User: What is the target, and what are the starting sequences?

Reply: The target is the bacterial phosphate regulon regulator PhoB (SphR), and the binder is a 119-residue nanobody. Structures and effects on binding all come from computational prediction, with nothing measured.

Target: MKKLGKTILIIEDEKPLLELLSSKLQFEGFDTTLADNGKDALQIALEKHPDLILLDIIIPQMDGITMLKQLRKDEWGQSVPVIVLTNLSSGETVVAAEESGVRDFLTKTDWKVSELVDKIKNALNIRTEDELAV

Starting nanobody: QVQLVESGGGLVQPGGSLRLSCAASGSVSDMLLVGWYRQAPGEQRESVASMANPSNIWYADSVKGRFTISRDNAKNTVALQMNSLKPEDTAVYYCHAVDEIDGYIRQYWGQGTQVTVSS

Co-folded model of the target and the binder:
């Protein structure tokens, strides 16, 4: 059983989807911490210091962006990697997330588990087993 | 490709009931989750209810106790029973389903059905 020693905070209010994402990431060797709203997510992030945050900002869009802005005011929170997974493609939402340091976006309707895992590993500077074997 | 088609929307008085139905061209039992979203004018689409299986069902706080999601595998449909309807439930309701094929998480959406709750 593969263990990567990294914890991902997943922020999604729809419990079946949240559990699906958690299950897929745990299968890949990550630990997961879950939040179903931006207020609790901010508190959990600042308290637990997860290695990466997977953020769905589709609902409510401004609360997720507000959460992200508050996170970036914290000394630890300034640099924690954030990946956005969303069905929204609003230019205003993307710009707001980019202004808060988000560089990685995935579309909820058309993502692949390996692509998500690769983005997480890149954001955490984790080399793949293929890279280590050579 | 899976197609989802909603029916059962309409105009209803406050306190009334409606039952939405969603017919799928693919197997509903093979979906990782099924659900209903709604969108009021000028607002974002929001999840109302979702189901992975009978022991893993979620409802938005605004509809708990009033709405019931169900899946009928024999008829290959997903339903939303909406009771005690309020004016704030007025929205277009969309059927939603998620599957996984070859590592891809895919979502499917219906065309939407209008629900109007008006006194």
């Amino acid at each position: 059983m593969k263990k990567l020693g990294k914890t991902i905070l997943i922020i999604e209010d729809e419990k079946p989807l949240l559990e699906l994402l958690s299950s897929k990431l745990q299968f890949e060797g990550f630990d997961t911490t879950l939040a179903d709203n931006g207020k609790d997510a901010l508190q959990i992030a600042l308290e637990k210091h997860p290695d990466l945050i997977l953020l769905d900002i589709i609902i409510p869009q401004m609360d997720g962006i507000t959460m992200l802005k508050q996170l970036r005011k914290d000394e630890w929170g300034q640099s924690v990697p954030v990946i956005v997974l969303t069905n929204l493609s609003s230019g205003e939402t993307v710009v707001a997330a980019e202004e808060s340091g988000v560089r990685d976006f995935l579309t909820k309707t058309d993502w692949k588990v390996s692509e998500l895992v690769d983005k997480i590993k890149n954001a955490l500077n984790i080399r793949t087993e293929d890279e280590l074997a050579v | 490709q899976v197609q989802l088609v909603e029916s059962g929307g309409g105009l209803v008085q406050p306190g009334g009931s409606l039952r939405l139905s969603c017919a799928a061209s693919g197997s509903v039992s093979d979906m990782l989750l099924v659900g209903w979203y709604r969108q009021a004018p000028g607002e974002q689409r929001e999840s109302v209810a979702s189901m992975a299986n009978p022991s893993n069902i979620w409802y938005a706080d605004s509809v708990k106790g009033r709405f019931t999601i169900s899946r009928d595998n024999a008829k290959n449909t997903v339903a939303l029973q909406m009771n005690s309807l309020k004016p704030e439930d007025t929205a277009v309701y969309y059927c939603h389903a998620v599957d996984e094929i070859d590592g891809y998480i895919r979502q499917y959406w219906g065309q939407g059905t209008q629900v109007t709750v008006s006194s």

User: Where is the site?

Reply: It spans the target's loop residues Asp13 and Glu14, the helix after them with Pro16, Leu17, Leu20 and Lys24, and the stretch from Lys108 to Val113. Numbering is sequential along each chain, not an antibody scheme. Each candidate is compared with the working design, the best so far.

User: I can only afford candidates that improve binding. Does Leu33Arg with Tyr104Asp qualify?

Reply: It doesn't; predicted binding falls sharply, and no reliable complex emerges. The binder's Leu33 in CDR1 normally rests on target Pro16 and Leu17, and its Tyr104 in CDR3 on target Asp110 and Lys112. A charge on that hydrophobic patch, or an acid beside Asp110, could each be responsible.

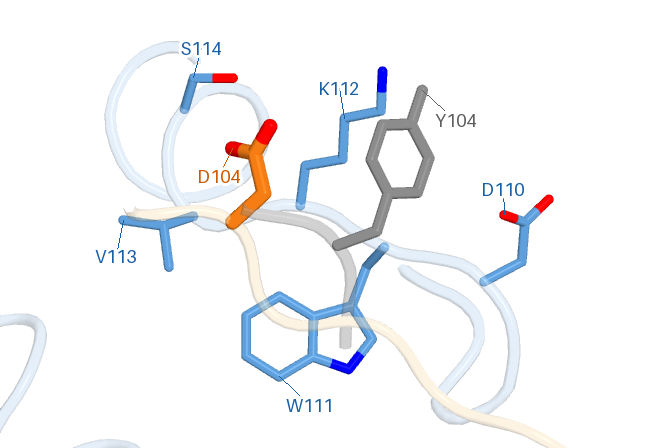
Tyr104Asp beside target Asp110 to Ser114, with the old side chain gray, the new one orange and target residues blue. These views use one predicted model apiece and draw its polar contacts as dashes; the discussion ignores those that don't recur across predictions.

User: Is the candidate with Asp102Glu and Tyr104Arg a poorer binder than the working design?

Reply: No, it is predicted to be better, and becomes the working design. Binder residue 102 goes from grazing target Lys112 to having no lasting contact, while Arg104 keeps tyrosine's contact with Lys112. A positive charge near target Asp110 may help, but neither replacement is isolated.

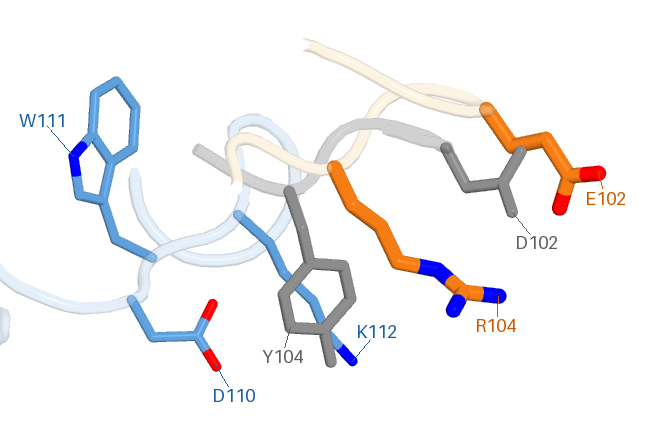
Tyr104Arg and Asp102Glu near target Asp110, Trp111 and Lys112.

User: With Leu33Ile and Trp58Asn, does the binder hold on as well as before?

Reply: Yes, about as well in the prediction, so neither is kept. Ile33 meets target Pro16 and Leu17 as leucine does. In CDR2, Trp58 covers target Asp13 through Pro16 and hydrogen-bonds to the Asp13 backbone, whereas the smaller asparagine reaches only Lys15.

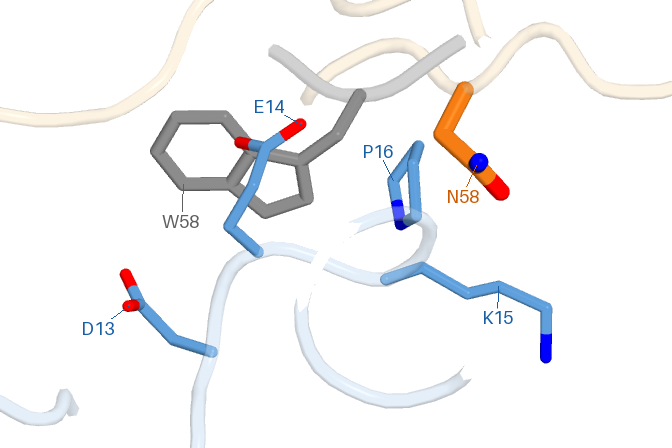
Trp58Asn next to target Asp13, Glu14, Lys15 and Pro16.

User: Do Ala52Trp and Gly103Leu push affinity up or down?

Reply: Far down, the prediction says, with no dependable binding arrangement left. The binder's Ala52 lies just beside target Pro16, and its Gly103 beside target Val113. Either spot may lack room for a large side chain.

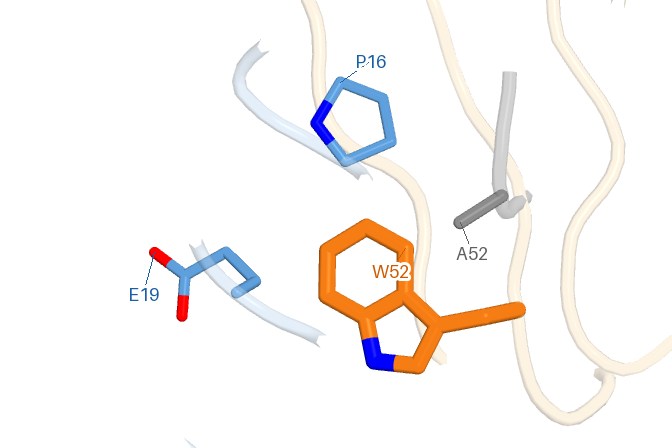
Ala52Trp near target Pro16 and Glu19.

User: Do Leu32Phe, Leu33Ile and Ile105Met improve complementarity at the interface?

Reply: No, predicted binding is essentially unchanged, and the working design stays. Phe32 meets target Leu20 as leucine does, and Ile33 now reaches it too. Met105 also gains Leu20 and still touches target Trp111, but loses isoleucine's contact with Val113 and its backbone hydrogen bond to Trp111. Gains and losses may cancel.

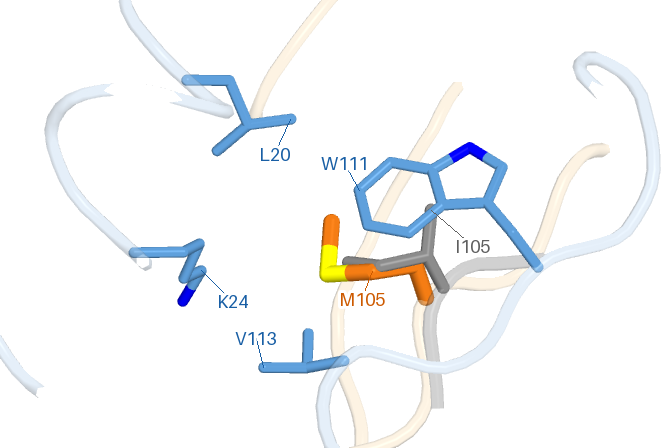
Ile105Met among target Leu20, Lys24, Trp111 and Val113.

User: With Leu33Ile alone, is binding tightened or loosened?

Reply: Tightened, by the look of the prediction, and it joins the working design. Isoleucine keeps target Pro16 and Leu17 and adds Leu20, so its branched shape seems to suit this hydrophobic helix face. The binder's Arg104 also settles against target Asp110. The replacements that accompanied Leu33Ile earlier may have offset its benefit.

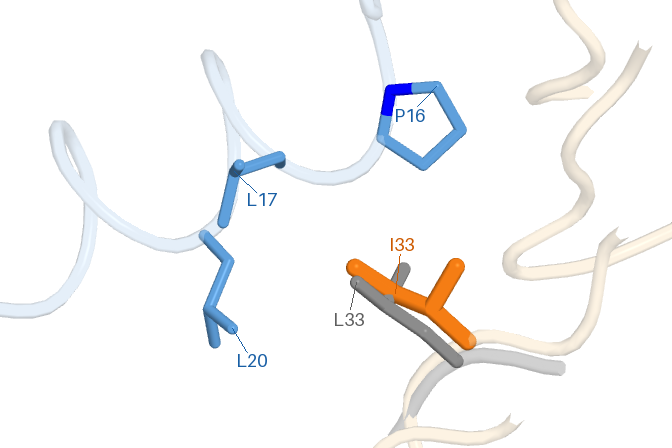
Leu33Ile against target Pro16, Leu17 and Leu20.

User: Does Ser55Lys earn a place in my budget?

Reply: It doesn't; predicted binding is flat. Serine and lysine at this CDR2 position both only brush target Lys15, which suggests the site is too peripheral for the charge to matter.

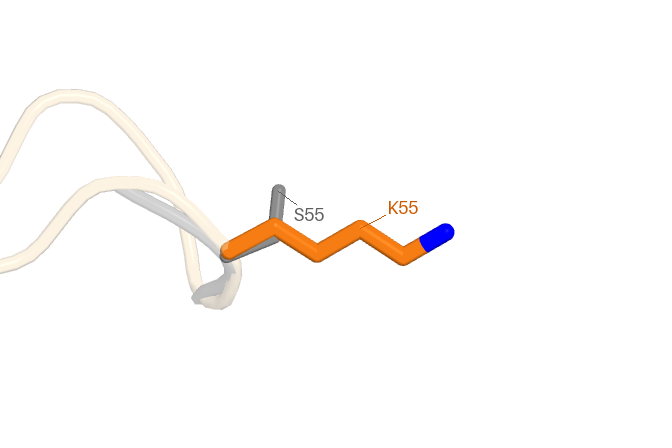
Ser55Lys, with no target residue close enough to draw.

User: Do Met51Pro and Arg104Lys make a poorer binder?

Reply: Yes, a far poorer one in the prediction, with no trustworthy complex. The binder's Arg104 forms a salt bridge with target Asp110 and leans on Lys112, while its Met51 only skims target Pro16. Lysine keeps the charge but lacks arginine's broad, flat tip, and proline may distort the start of CDR2. Either could be the cause.

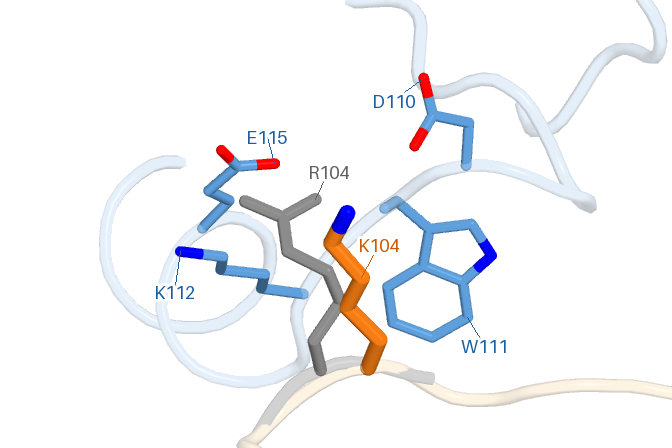
Arg104Lys near target Asp110, Trp111, Lys112 and Glu115.

User: Does the binder still hold on as well with Trp58Phe and Gln107Tyr?

Reply: Yes, it is expected to hold even better, and both are carried forward. Phe58 keeps target Asp13 and Glu14, without tryptophan's hydrogen bond or wider reach. Tyr107 in CDR3 retains glutamine's contact and backbone pairing with target Thr109, but drops the hydrogen bond to the Lys108 backbone. These losses don't explain the gain, though a new salt bridge from binder Arg106 to target Asp110 might.

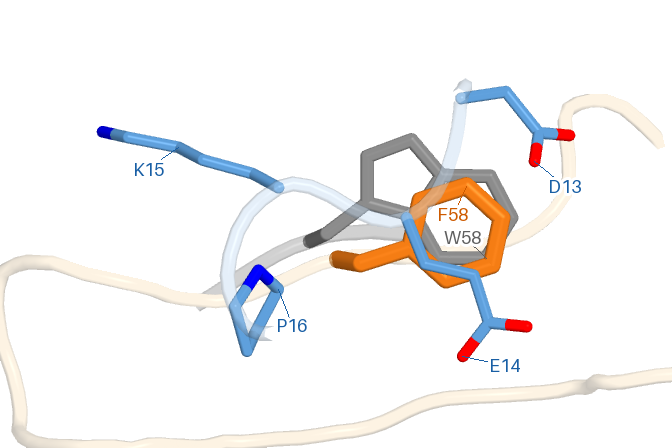
Trp58Phe beside target Asp13, Glu14, Lys15 and Pro16.

User: Which way do Asp30Ser and Asn53Ser move affinity?

Reply: Neither way, it seems from the prediction, so they are set aside. These CDR1 and CDR2 positions make no persistent contact with the target before or after.

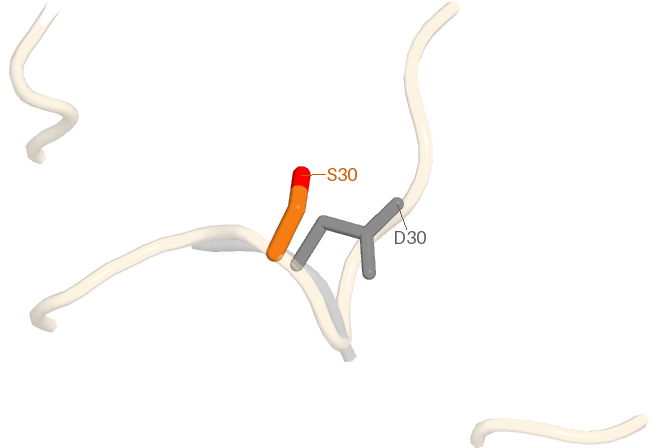
Asp30Ser, with no target residue near enough to show.

User: Is the fit improved by Ile33Phe and Arg106Lys?

Reply: No, predicted binding worsens greatly, and the binder finds no convincing placement. Phenylalanine may be too bulky where Ile33 meets target Pro16 and Leu17, or lysine may not reproduce Arg106's salt bridge to target Asp110.

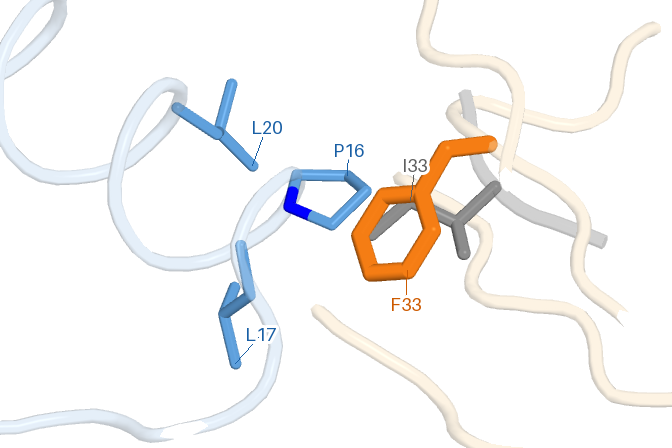
Ile33Phe facing target Pro16, Leu17 and Leu20.

User: Does Ile105Trp tighten or loosen binding?

Reply: It loosens it greatly, by prediction. The binder's Ile105 touches target Leu20 and Trp111. Tryptophan keeps both, along with the backbone bond to Trp111, and adds Leu17, Leu21, Lys24 and Val113. However, binder Ser47 loses its hydrogen bond to target Glu14, and binder Asn56 leaves Lys15. The large ring may lever the nanobody out of position despite touching more.

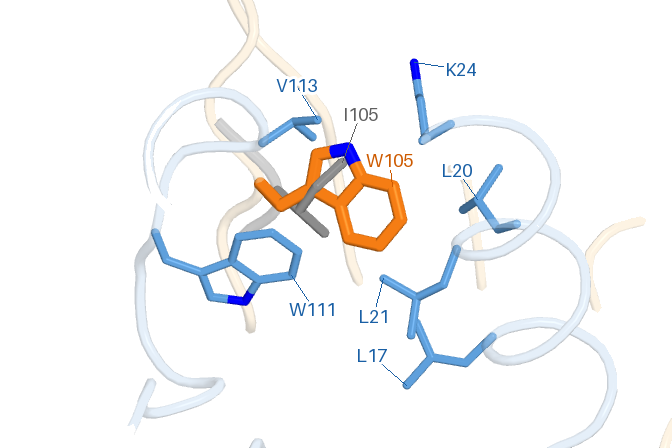
Ile105Trp among target Leu17, Leu20, Leu21, Lys24, Trp111 and Val113.

User: Do Asp30Ser, Asp99Ile and Glu102Asp qualify for my budget?

Reply: They qualify; predicted binding goes up, and all enter the working design. Binder positions 30 and 99 stay clear of the target, and the restored Asp102 only grazes Lys112, as glutamate does. Elsewhere, binder Phe58 gains target Pro16 and Arg106 lies closer against Asp110, while Ile105 leaves Leu20. The replaced residues' contacts don't explain the gain; altered loop shape or reduced negative charge might.

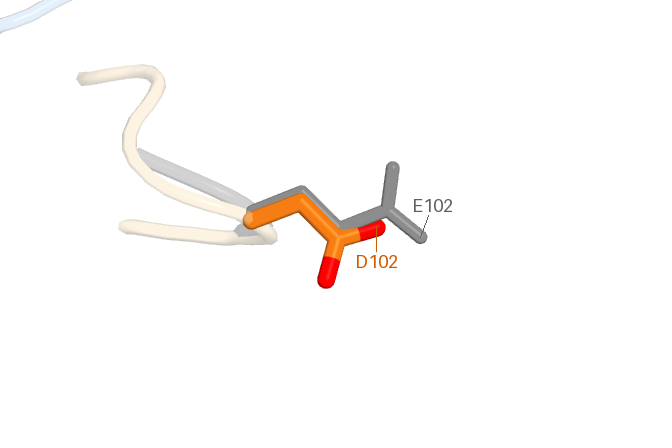
Glu102Asp, with no target residue within drawing range.

User: Is a candidate carrying Gly103Trp, Arg104Gln and Ile105Tyr a poorer binder?

Reply: Yes, predicted to be much poorer. Trp103 loses glycine's backbone pairing with target Val113. Gln104 hydrogen-bonds to that backbone but gives up the Asp110 salt bridge. Tyr105 touches target Leu20, Trp111 and Val113, yet loses the backbone bond to Trp111. The binder moves, and its Tyr107 unpairs from target Thr109, suggesting that CDR3 has slipped out of register.

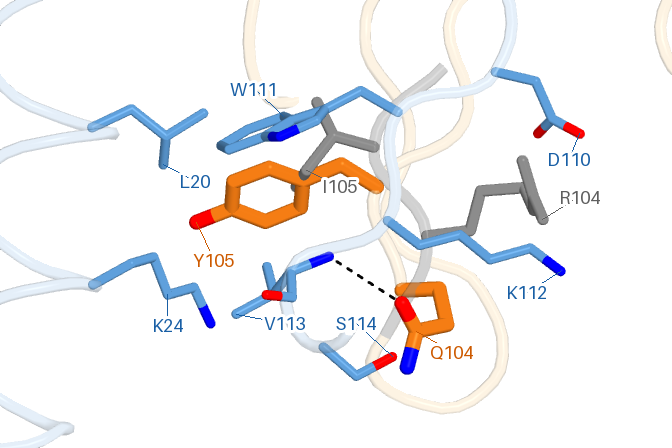
Ile105Tyr and Arg104Gln near target Leu20, Lys24 and Asp110 to Ser114.

User: With Ser50Glu, Asn56Ala and Tyr107Phe, does it hold on as well as before?

Reply: No, it is predicted to hold less well, so they are dropped. Phe107 keeps the ties to target Thr109 and adds Leu17 and Lys108, but Ala56 loses asparagine's contacts with Lys15 and Pro16. Glu50 presses on target Pro16, which serine only brushes, and puts an acid near target Glu14. Repulsion might explain why binder Ser47 loses its hydrogen bond there.

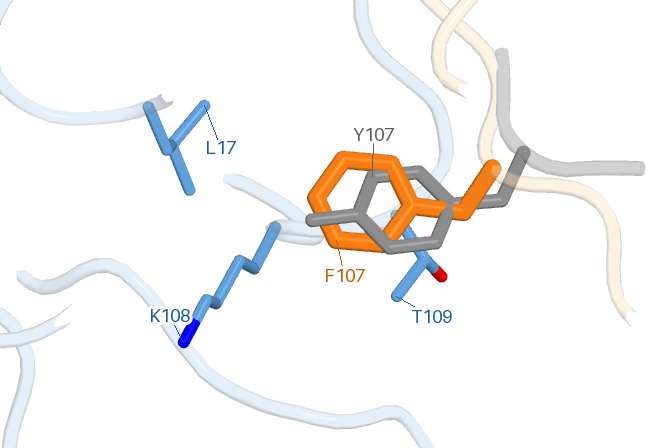
Tyr107Phe beside target Leu17, Lys108 and Thr109.

User: Which design comes out best overall?

Reply: The one carrying Asp30Ser, Leu33Ile, Trp58Phe, Asp99Ile, Tyr104Arg and Gln107Tyr. It is predicted to bind far better than the start, with a confidently modelled interface.

Final nanobody: QVQLVESGGGLVQPGGSLRLSCAASGSVSSMLIVGWYRQAPGEQRESVASMANPSNIFYADSVKGRFTISRDNAKNTVALQMNSLKPEDTAVYYCHAVIEIDGRIRYYWGQGTQVTVSS

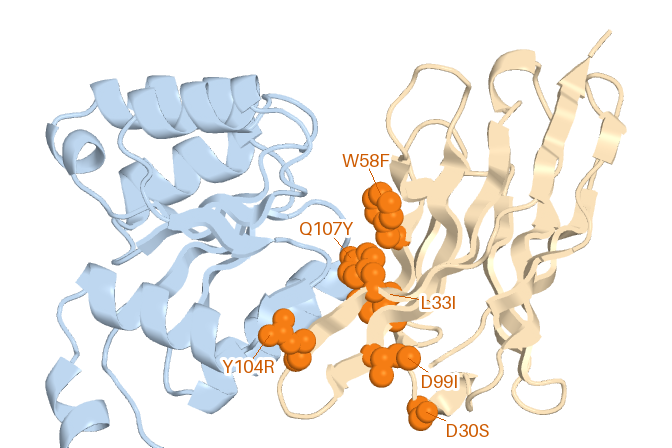
The final complex, with the target pale blue, the binder pale orange and side chains that differ from the start as orange spheres.

User: What does this target want from a binder?

Reply: The predictions favor a CDR3 whose backbone pairs with the target: binder Gly103 with Val113, Ile105 with Trp111, and Tyr107 with Thr109. Around that pairing, they favor arginines at 104 and 106 for target Asp110, and Glu100 for target Lys24.

On the helix, they favor medium-sized hydrophobic side chains, with binder Leu32 on Leu20 and Ile33 on Pro16 and Leu17. The binder's framework residues Tyr37 and Ser47 hydrogen-bond to target Glu14, while its Asn56 and Phe58 cover Asp13 through Pro16.

The clearest thing to avoid is tryptophan at binder position 105. The predictions also disfavor bulk at 52 or 103, a charge or ring at 33, proline at 51, acids at 50 or 104, alanine at 56, and lysine in place of either arginine, though these appear only in combinations.